# An antibody Fv against a bacterial helix-turn-helix protein

The surface covered in this study is a short loop and the neighboring helices of a bacterial HTH (helix-turn-helix) domain-containing protein, a patch rich in arginine and lysine. The binder is a 224-residue antibody Fv. All structures, and all verdicts on whether a mutation helps, hurts or leaves binding alone, come from computation rather than experiment.

Target sequence: MKFGISSEQIIEQIQRNPAVTLDEIAAALSVTRRSIEKKIKELRDAGYIRREGSNKSGRWIVNDEV

Starting Fv: VH: DVQLQESGPGLVKPSQSLSLTCTVTGYSITSRGDGNWIRQFPGNKLEWMGYILDSGSIAYNPSLKSRISITRDTSKNQFFLQLNSVTTEDTATYYCAITIDDDSYWGQGTLVTVSA VL: DIVLTQSPTIMSVSPGEKVTLTCSASSSVDSDFLYWYQQKPGSSPKVWIYSASKLASGVPARFSGSGSGTSYSLTISSMEAEDAASYFCLQEEFAPQTFGGGTKLELK

Co-folded model of the target and the binder:
Amino acid sequence: MKFGISSEQIIEQIQRNPAVTLDEIAAALSVTRRSIEKKIKELRDAGYIRREGSNKSGRWIVNDEV
Amino acid sequence: DVQLQESGPGLVKPSQSLSLTCTVTGYSITSRGDGNWIRQFPGNKLEWMGYILDSGSIAYNPSLKSRISITRDTSKNQFFLQLNSVTTEDTATYYCAITIDDDSYWGQGTLVTVSA
Amino acid sequence: DIVLTQSPTIMSVSPGEKVTLTCSASSSVDSDFLYWYQQKPGSSPKVWIYSASKLASGVPARFSGSGSGTSYSLTISSMEAEDAASYFCLQEEFAPQTFGGGTKLELK
């Protein structure tokens, strides 16, 4: 997958903390929140991750198979 | 019709703090979007200074991190800039702006001159 | 920080001529986060082109944008007097977001 930030870096952030917010991922990777929103949508649409619950209190789930 | 207006002193002495208010009408600052401070130096160069998100989270340009503070008052629908320890190099026109997706709504700007 | 370099700093163009403004990035930027702003004297900047190639509302069809990676451009197919302004590129992918130094487009 060719994105500005590798999907591995985003998935690593999620694996460390499944309740991580987009702001926290953006800060950790030195990118804007808007660019993280786009990358997360791409990962979600491709089936690598999904969201359970709300944006505020939800968790990310990393899918084992795509 | 989203409108923004900057207010604050137009003249600040070196080593003092610059404080500006952005007053927003026609849109809630807790709605989707980012509240930004941008300045434009003599010679037209633009610098993004920082933002406060609809969530209340903030981020600053690292070039300003030790001197900048952005806060808000949601009951007045205002967000604020404080820049400490100013020098003449901080003389610029200061803008507030709300970015919503690919749209951007800017105030008219306020000139702040730093002079002894 | 990503440095956006715009050249020339000032460009004088006759009515009807084609205009091409350039924006070079110090490293690759996703075109979805490359913007162009127009600023007229006494006014604040306005989004003119977003996602490198998409025209903001109300922007005349003679404007276009293109590019990817480190090389972007704004083109006016036929210069009109109302197009005289300063144009800035902005990248919003990497923190901090950064503007180019601008090109002042003047009517000859």

Numbering runs sequentially along each chain and follows no antibody convention. At the start, the heavy chain meets target D23, R33 and R34, while the light chain covers the target's S30–T32 loop and helical R34, S35, K38 and K39. Each design is compared with the parent sequence, the best one so far.

## 1. Heavy-chain D54E

The first mutation is D to E at position 54 in heavy-chain CDR-H2, where the aspartate only grazes target R33. Computed binding is unchanged, and the parent stays. The glutamate keeps the charge but finds no lasting partner, while light-chain Q97 comes to rest on target T32.

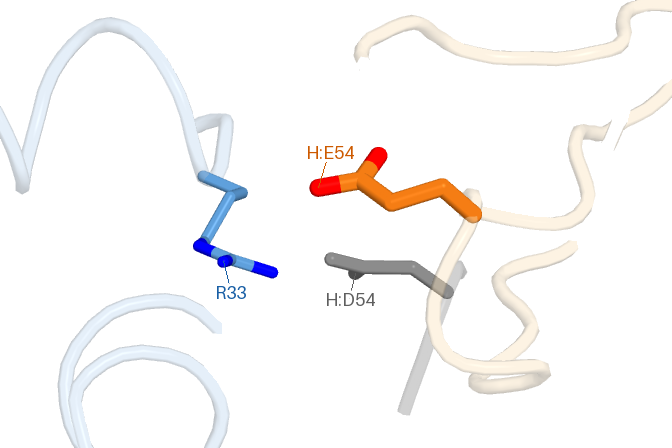
Heavy-chain D54E near target R33, with the old side chain gray, the new one orange and target residues blue. These views use one predicted model apiece and draw its polar contacts as dashes; the discussion ignores those that don't recur across predictions.

## 2. Heavy-chain R32H

Heavy-chain R32, in CDR-H1, has no stable contact with the target. With R to H at position 32, computed binding holds level, so arginine remains. The histidine merely brushes target E37, apparently too lightly to matter.

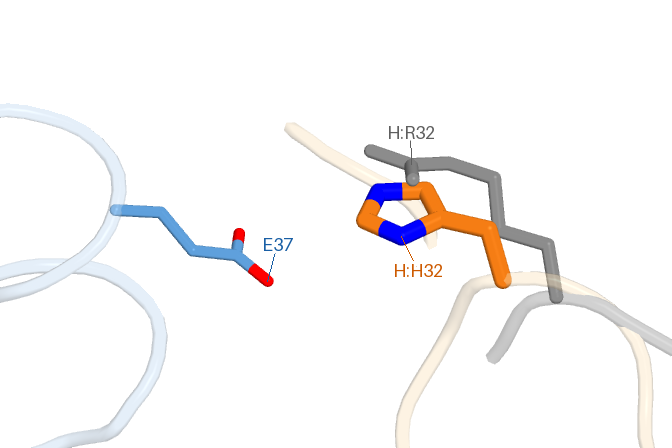
Heavy-chain R32H beside target E37.

## 3. Light-chain D30Q

Light-chain D30, in CDR-L1, forms a salt bridge with target K39. Changing D to Q at position 30 gives a poorer predicted binder, which is set aside. The complex cannot be modelled with confidence, so the glutamine's contacts are unknown. Losing a negative charge beside lysines is a plausible cause.

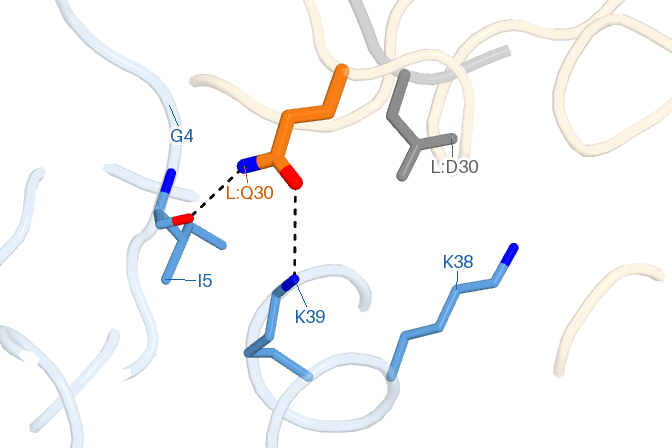
Light-chain D30Q with target G4, I5, K38 and K39.

## 4. Light-chain D32Q

Nearby, the light chain takes D to Q at position 32, whose aspartate makes only glancing contact with target K38. Computed binding stays about the same, and the mutation is not kept. The glutamine hydrogen-bonds to target E42, perhaps offsetting the lost attraction to lysine.

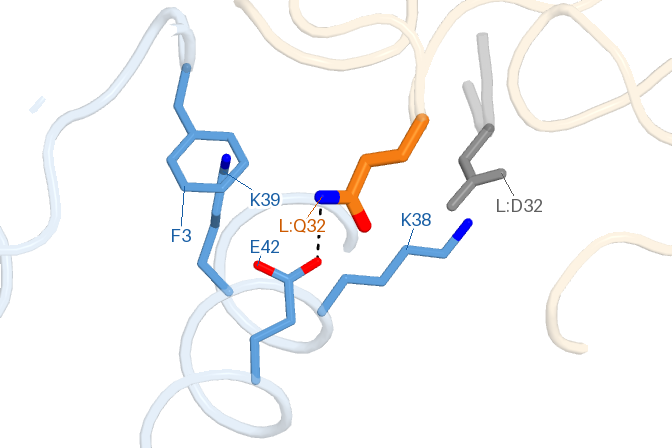
Light-chain D32Q with target F3, K38, K39 and E42.

## 5. Heavy-chain D102Q

Heavy-chain D102, in CDR-H3, makes a salt bridge with target R34. On changing D to Q at position 102, computed binding goes up, and this design becomes the parent sequence.

The glutamine hardly reaches R34, and light-chain D30 loses its bridge to target K39. However, heavy-chain D34 now pairs with target R33, heavy-chain S55 hydrogen-bonds to target D23, and heavy-chain S57 packs against D23. Since R34 already has an acidic partner in light-chain E92, D102 may have been dispensable, and its removal may let the heavy chain settle more favorably.

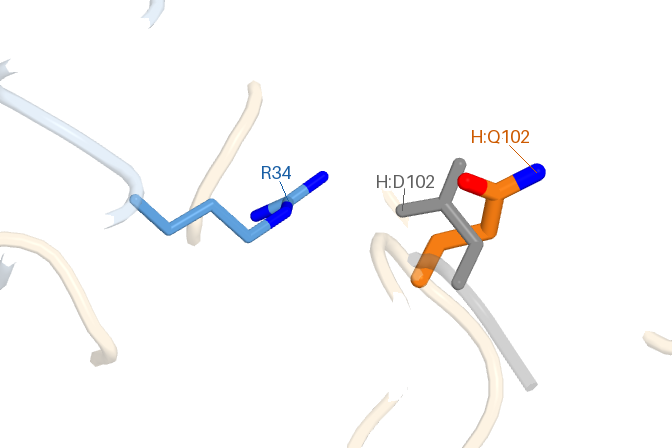
Heavy-chain D102Q beside target R34.

## 6. Light-chain F33L

This design has F to L at position 33 in light-chain CDR-L1, where the ring lies against target R34, S35 and K38. Computed binding goes down, so phenylalanine stays.

Of these residues, leucine reaches only S35. Light-chain F94 gains contact with target G4, but heavy-chain D34 loses its bridge to target R33, and light-chain E93 its backbone hydrogen bond to S35. The broad ring probably covers the long arginine and lysine side chains in a way leucine cannot, steadying the wider interface.

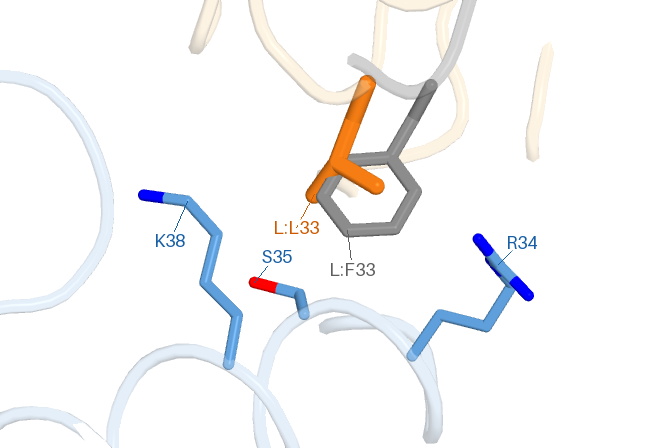
Light-chain F33L against target R34, S35 and K38.

## 7. Heavy-chain S55T

In CDR-H2, heavy-chain S55 hydrogen-bonds to target D23. The design with S to T at position 55 is a better predicted binder and takes over as parent. Threonine preserves that bond. Its extra methyl group may restrain the loop or add packing, though the contacts alone do not explain the gain.

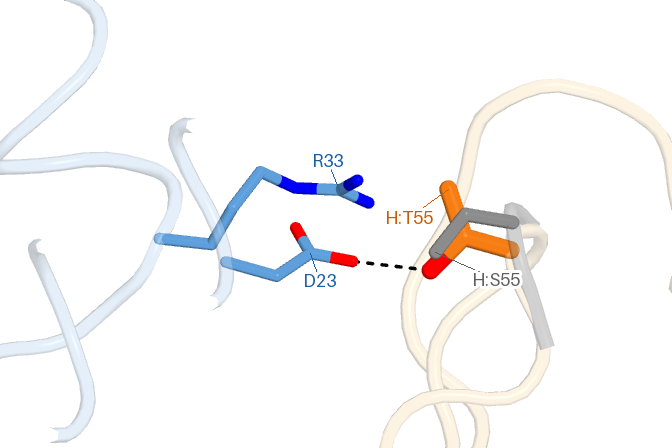
Heavy-chain S55T with target D23 and R33.

## 8. Heavy-chain R32H in the current parent

The heavy chain again receives R to H at position 32. In this parent, the arginine forms a salt bridge with target E37 but also lies near the like-charged target R33. Computed binding is unaffected, and arginine is retained. Histidine hydrogen-bonds to E37 and packs against it, so relief from repulsion may balance the lost bridge.

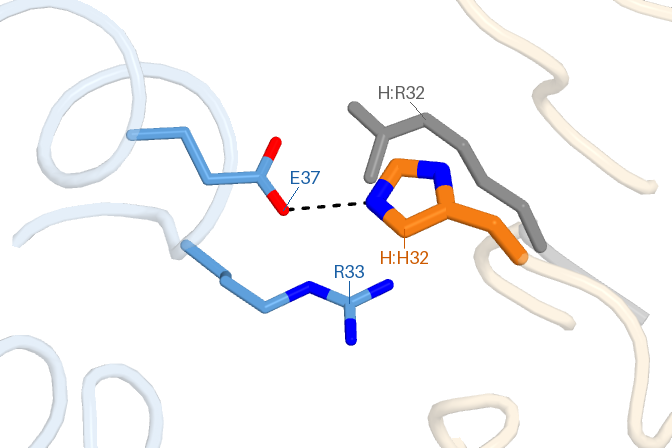
Heavy-chain R32H with target R33 and E37.

## 9. Heavy-chain D54N

Heavy-chain D54 now forms a salt bridge with target R33. With D to N at position 54, computed binding goes down sharply, and the mutation is discarded.

Asparagine holds no lasting contact. Heavy-chain D34 and L53 also lose their hold on R33, and heavy-chain R32 its bridge to target E37. Similarly sized asparagine is costly, whereas longer glutamate was tolerated in an earlier parent, suggesting that negative charge is what supports this cluster.

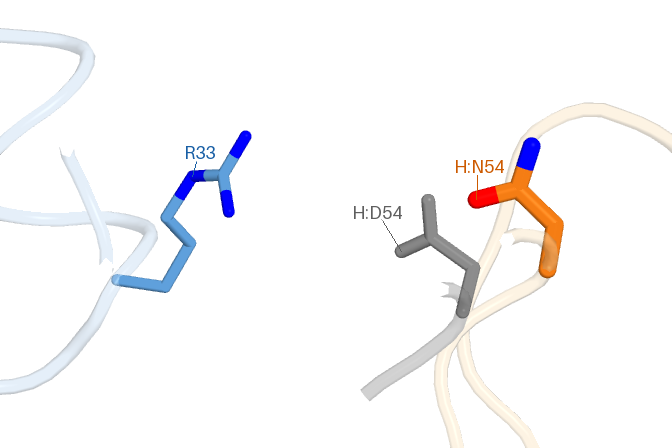
Heavy-chain D54N near target R33.

## 10. Light-chain D30N

Next comes D to N at position 30 of the light chain, whose aspartate currently pairs with target K38. The result is a poorer predicted binder, leaving the parent in place. Asparagine only skims K38. Both neutral amides tried here fare worse, which points to a need for negative charge facing the target's lysines.

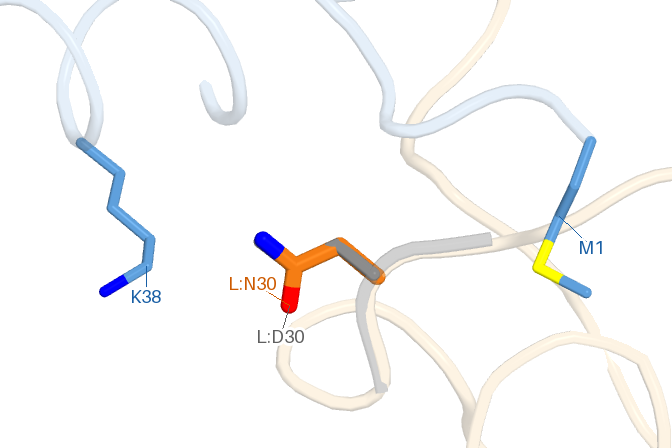
Light-chain D30N with target M1 and K38.

## 11. Light-chain A95L

Light-chain A95, in CDR-L3, shares a backbone-to-backbone hydrogen bond with target S30 and packs against S30 and V31. When the mutation is A to L at position 95, computed binding goes up, making this the new parent. Leucine keeps those contacts and extends to target T32, probably burying loop surface that alanine leaves exposed.

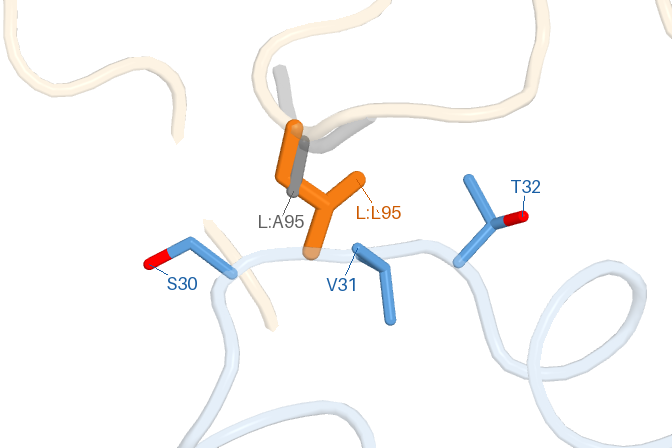
Light-chain A95L against target S30, V31 and T32.

## 12. Light-chain Y35D

Light-chain Y35, in CDR-L1, hydrogen-bonds to target R34. Changing Y to D at position 35 makes no clear difference to computed binding, and tyrosine stays. The short aspartate has no steady target contact. The hydrogen bond may contribute little, or distant attraction to R34 may compensate.

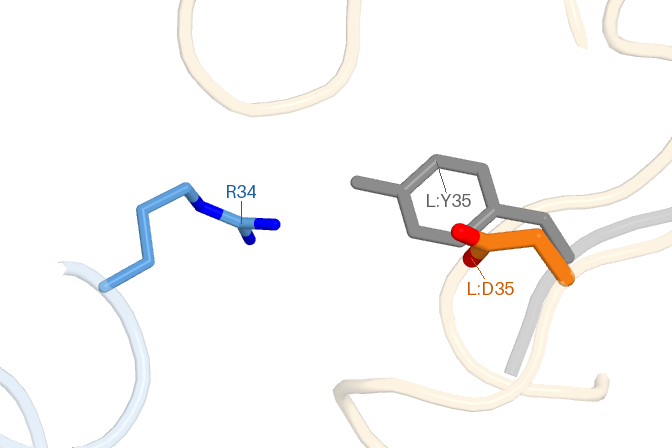
Light-chain Y35D near target R34.

## 13. Light-chain L95I

The light chain takes L to I at position 95, where leucine covers target S30, V31 and T32. Computed binding is level with the parent, which is kept. Isoleucine reproduces the packing and the backbone bond to S30, so the branch point seems unimportant.

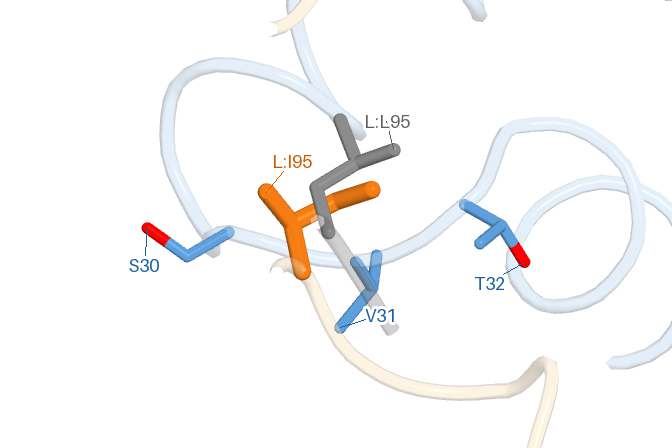
Light-chain L95I against target S30, V31 and T32.

## 14. Light-chain F94Y

In CDR-L3, light-chain F94 rests on target V31. The design with F to Y at position 94 is an equivalent predicted binder and is not adopted. Tyrosine rests on the same valine, and its hydroxyl appears to add nothing.

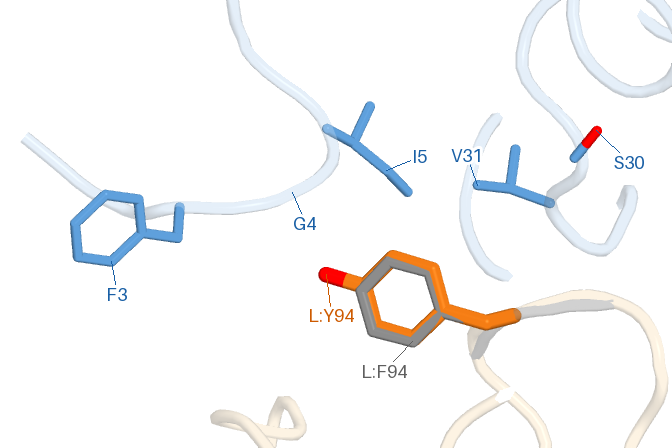
Light-chain F94Y with target F3, G4, I5, S30 and V31.

## 15. Light-chain L95M

Here the mutation is L to M at position 95, replacing the light-chain leucine that lies along target S30–T32. Computed binding is again unchanged, so leucine remains. Methionine makes the same contacts, suggesting that nonpolar bulk matters more than exact shape.

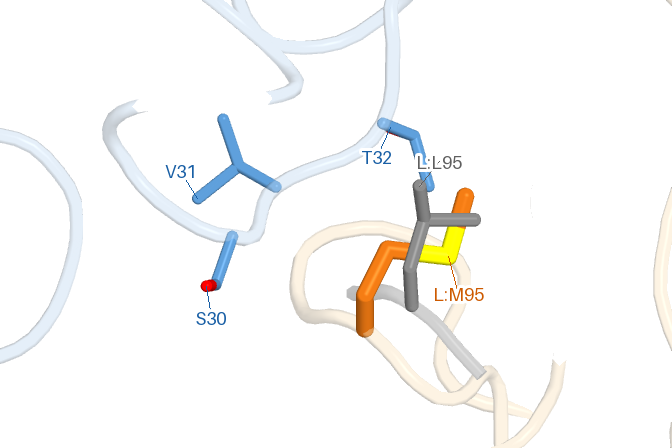
Light-chain L95M against target S30, V31 and T32.

## What the target wants from a binder

The best design carries heavy-chain D102Q and S55T and light-chain A95L. It is a far better predicted binder than the starting Fv, although its interface is modelled with only moderate confidence.

Final Fv: VH: DVQLQESGPGLVKPSQSLSLTCTVTGYSITSRGDGNWIRQFPGNKLEWMGYILDTGSIAYNPSLKSRISITRDTSKNQFFLQLNSVTTEDTATYYCAITIDQDSYWGQGTLVTVSA VL: DIVLTQSPTIMSVSPGEKVTLTCSASSSVDSDFLYWYQQKPGSSPKVWIYSASKLASGVPARFSGSGSGTSYSLTISSMEAEDAASYFCLQEEFLPQTFGGGTKLELK

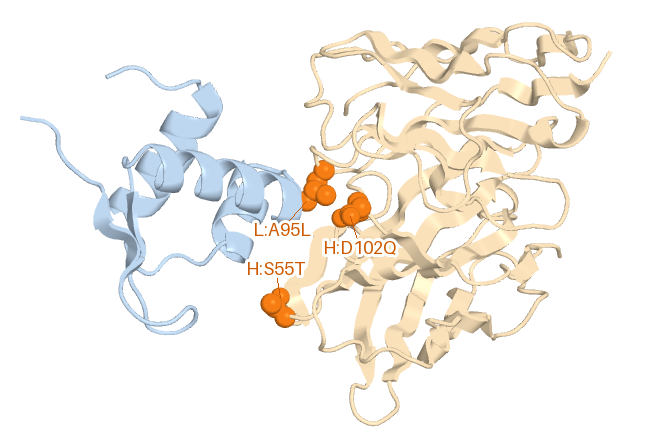
The final complex, with the target pale blue, the binder pale orange and side chains that differ from the start as orange spheres.

The predictions favor acidic side chains at heavy-chain 54, facing target R33, and light-chain 30, facing target K38. Heavy-chain D34 and light-chain D32 and E92 also form salt bridges, though D32 was replaceable in the starting Fv and the other two are untested. Acid is not favored everywhere: near target R34, glutamine outperforms aspartate at heavy-chain 102.

Around these charges, the predictions favor threonine at heavy-chain 55 for target D23 and phenylalanine at light-chain 33 across target R34, S35 and K38. The target's S30–T32 loop takes backbone hydrogen bonds from CDR-L3 and suits leucine, isoleucine or methionine at light-chain 95, with either phenylalanine or tyrosine at 94. The changes to avoid, by these predictions, are neutral amides at heavy-chain 54 or light-chain 30, leucine at light-chain 33, and a return to alanine at light-chain 95.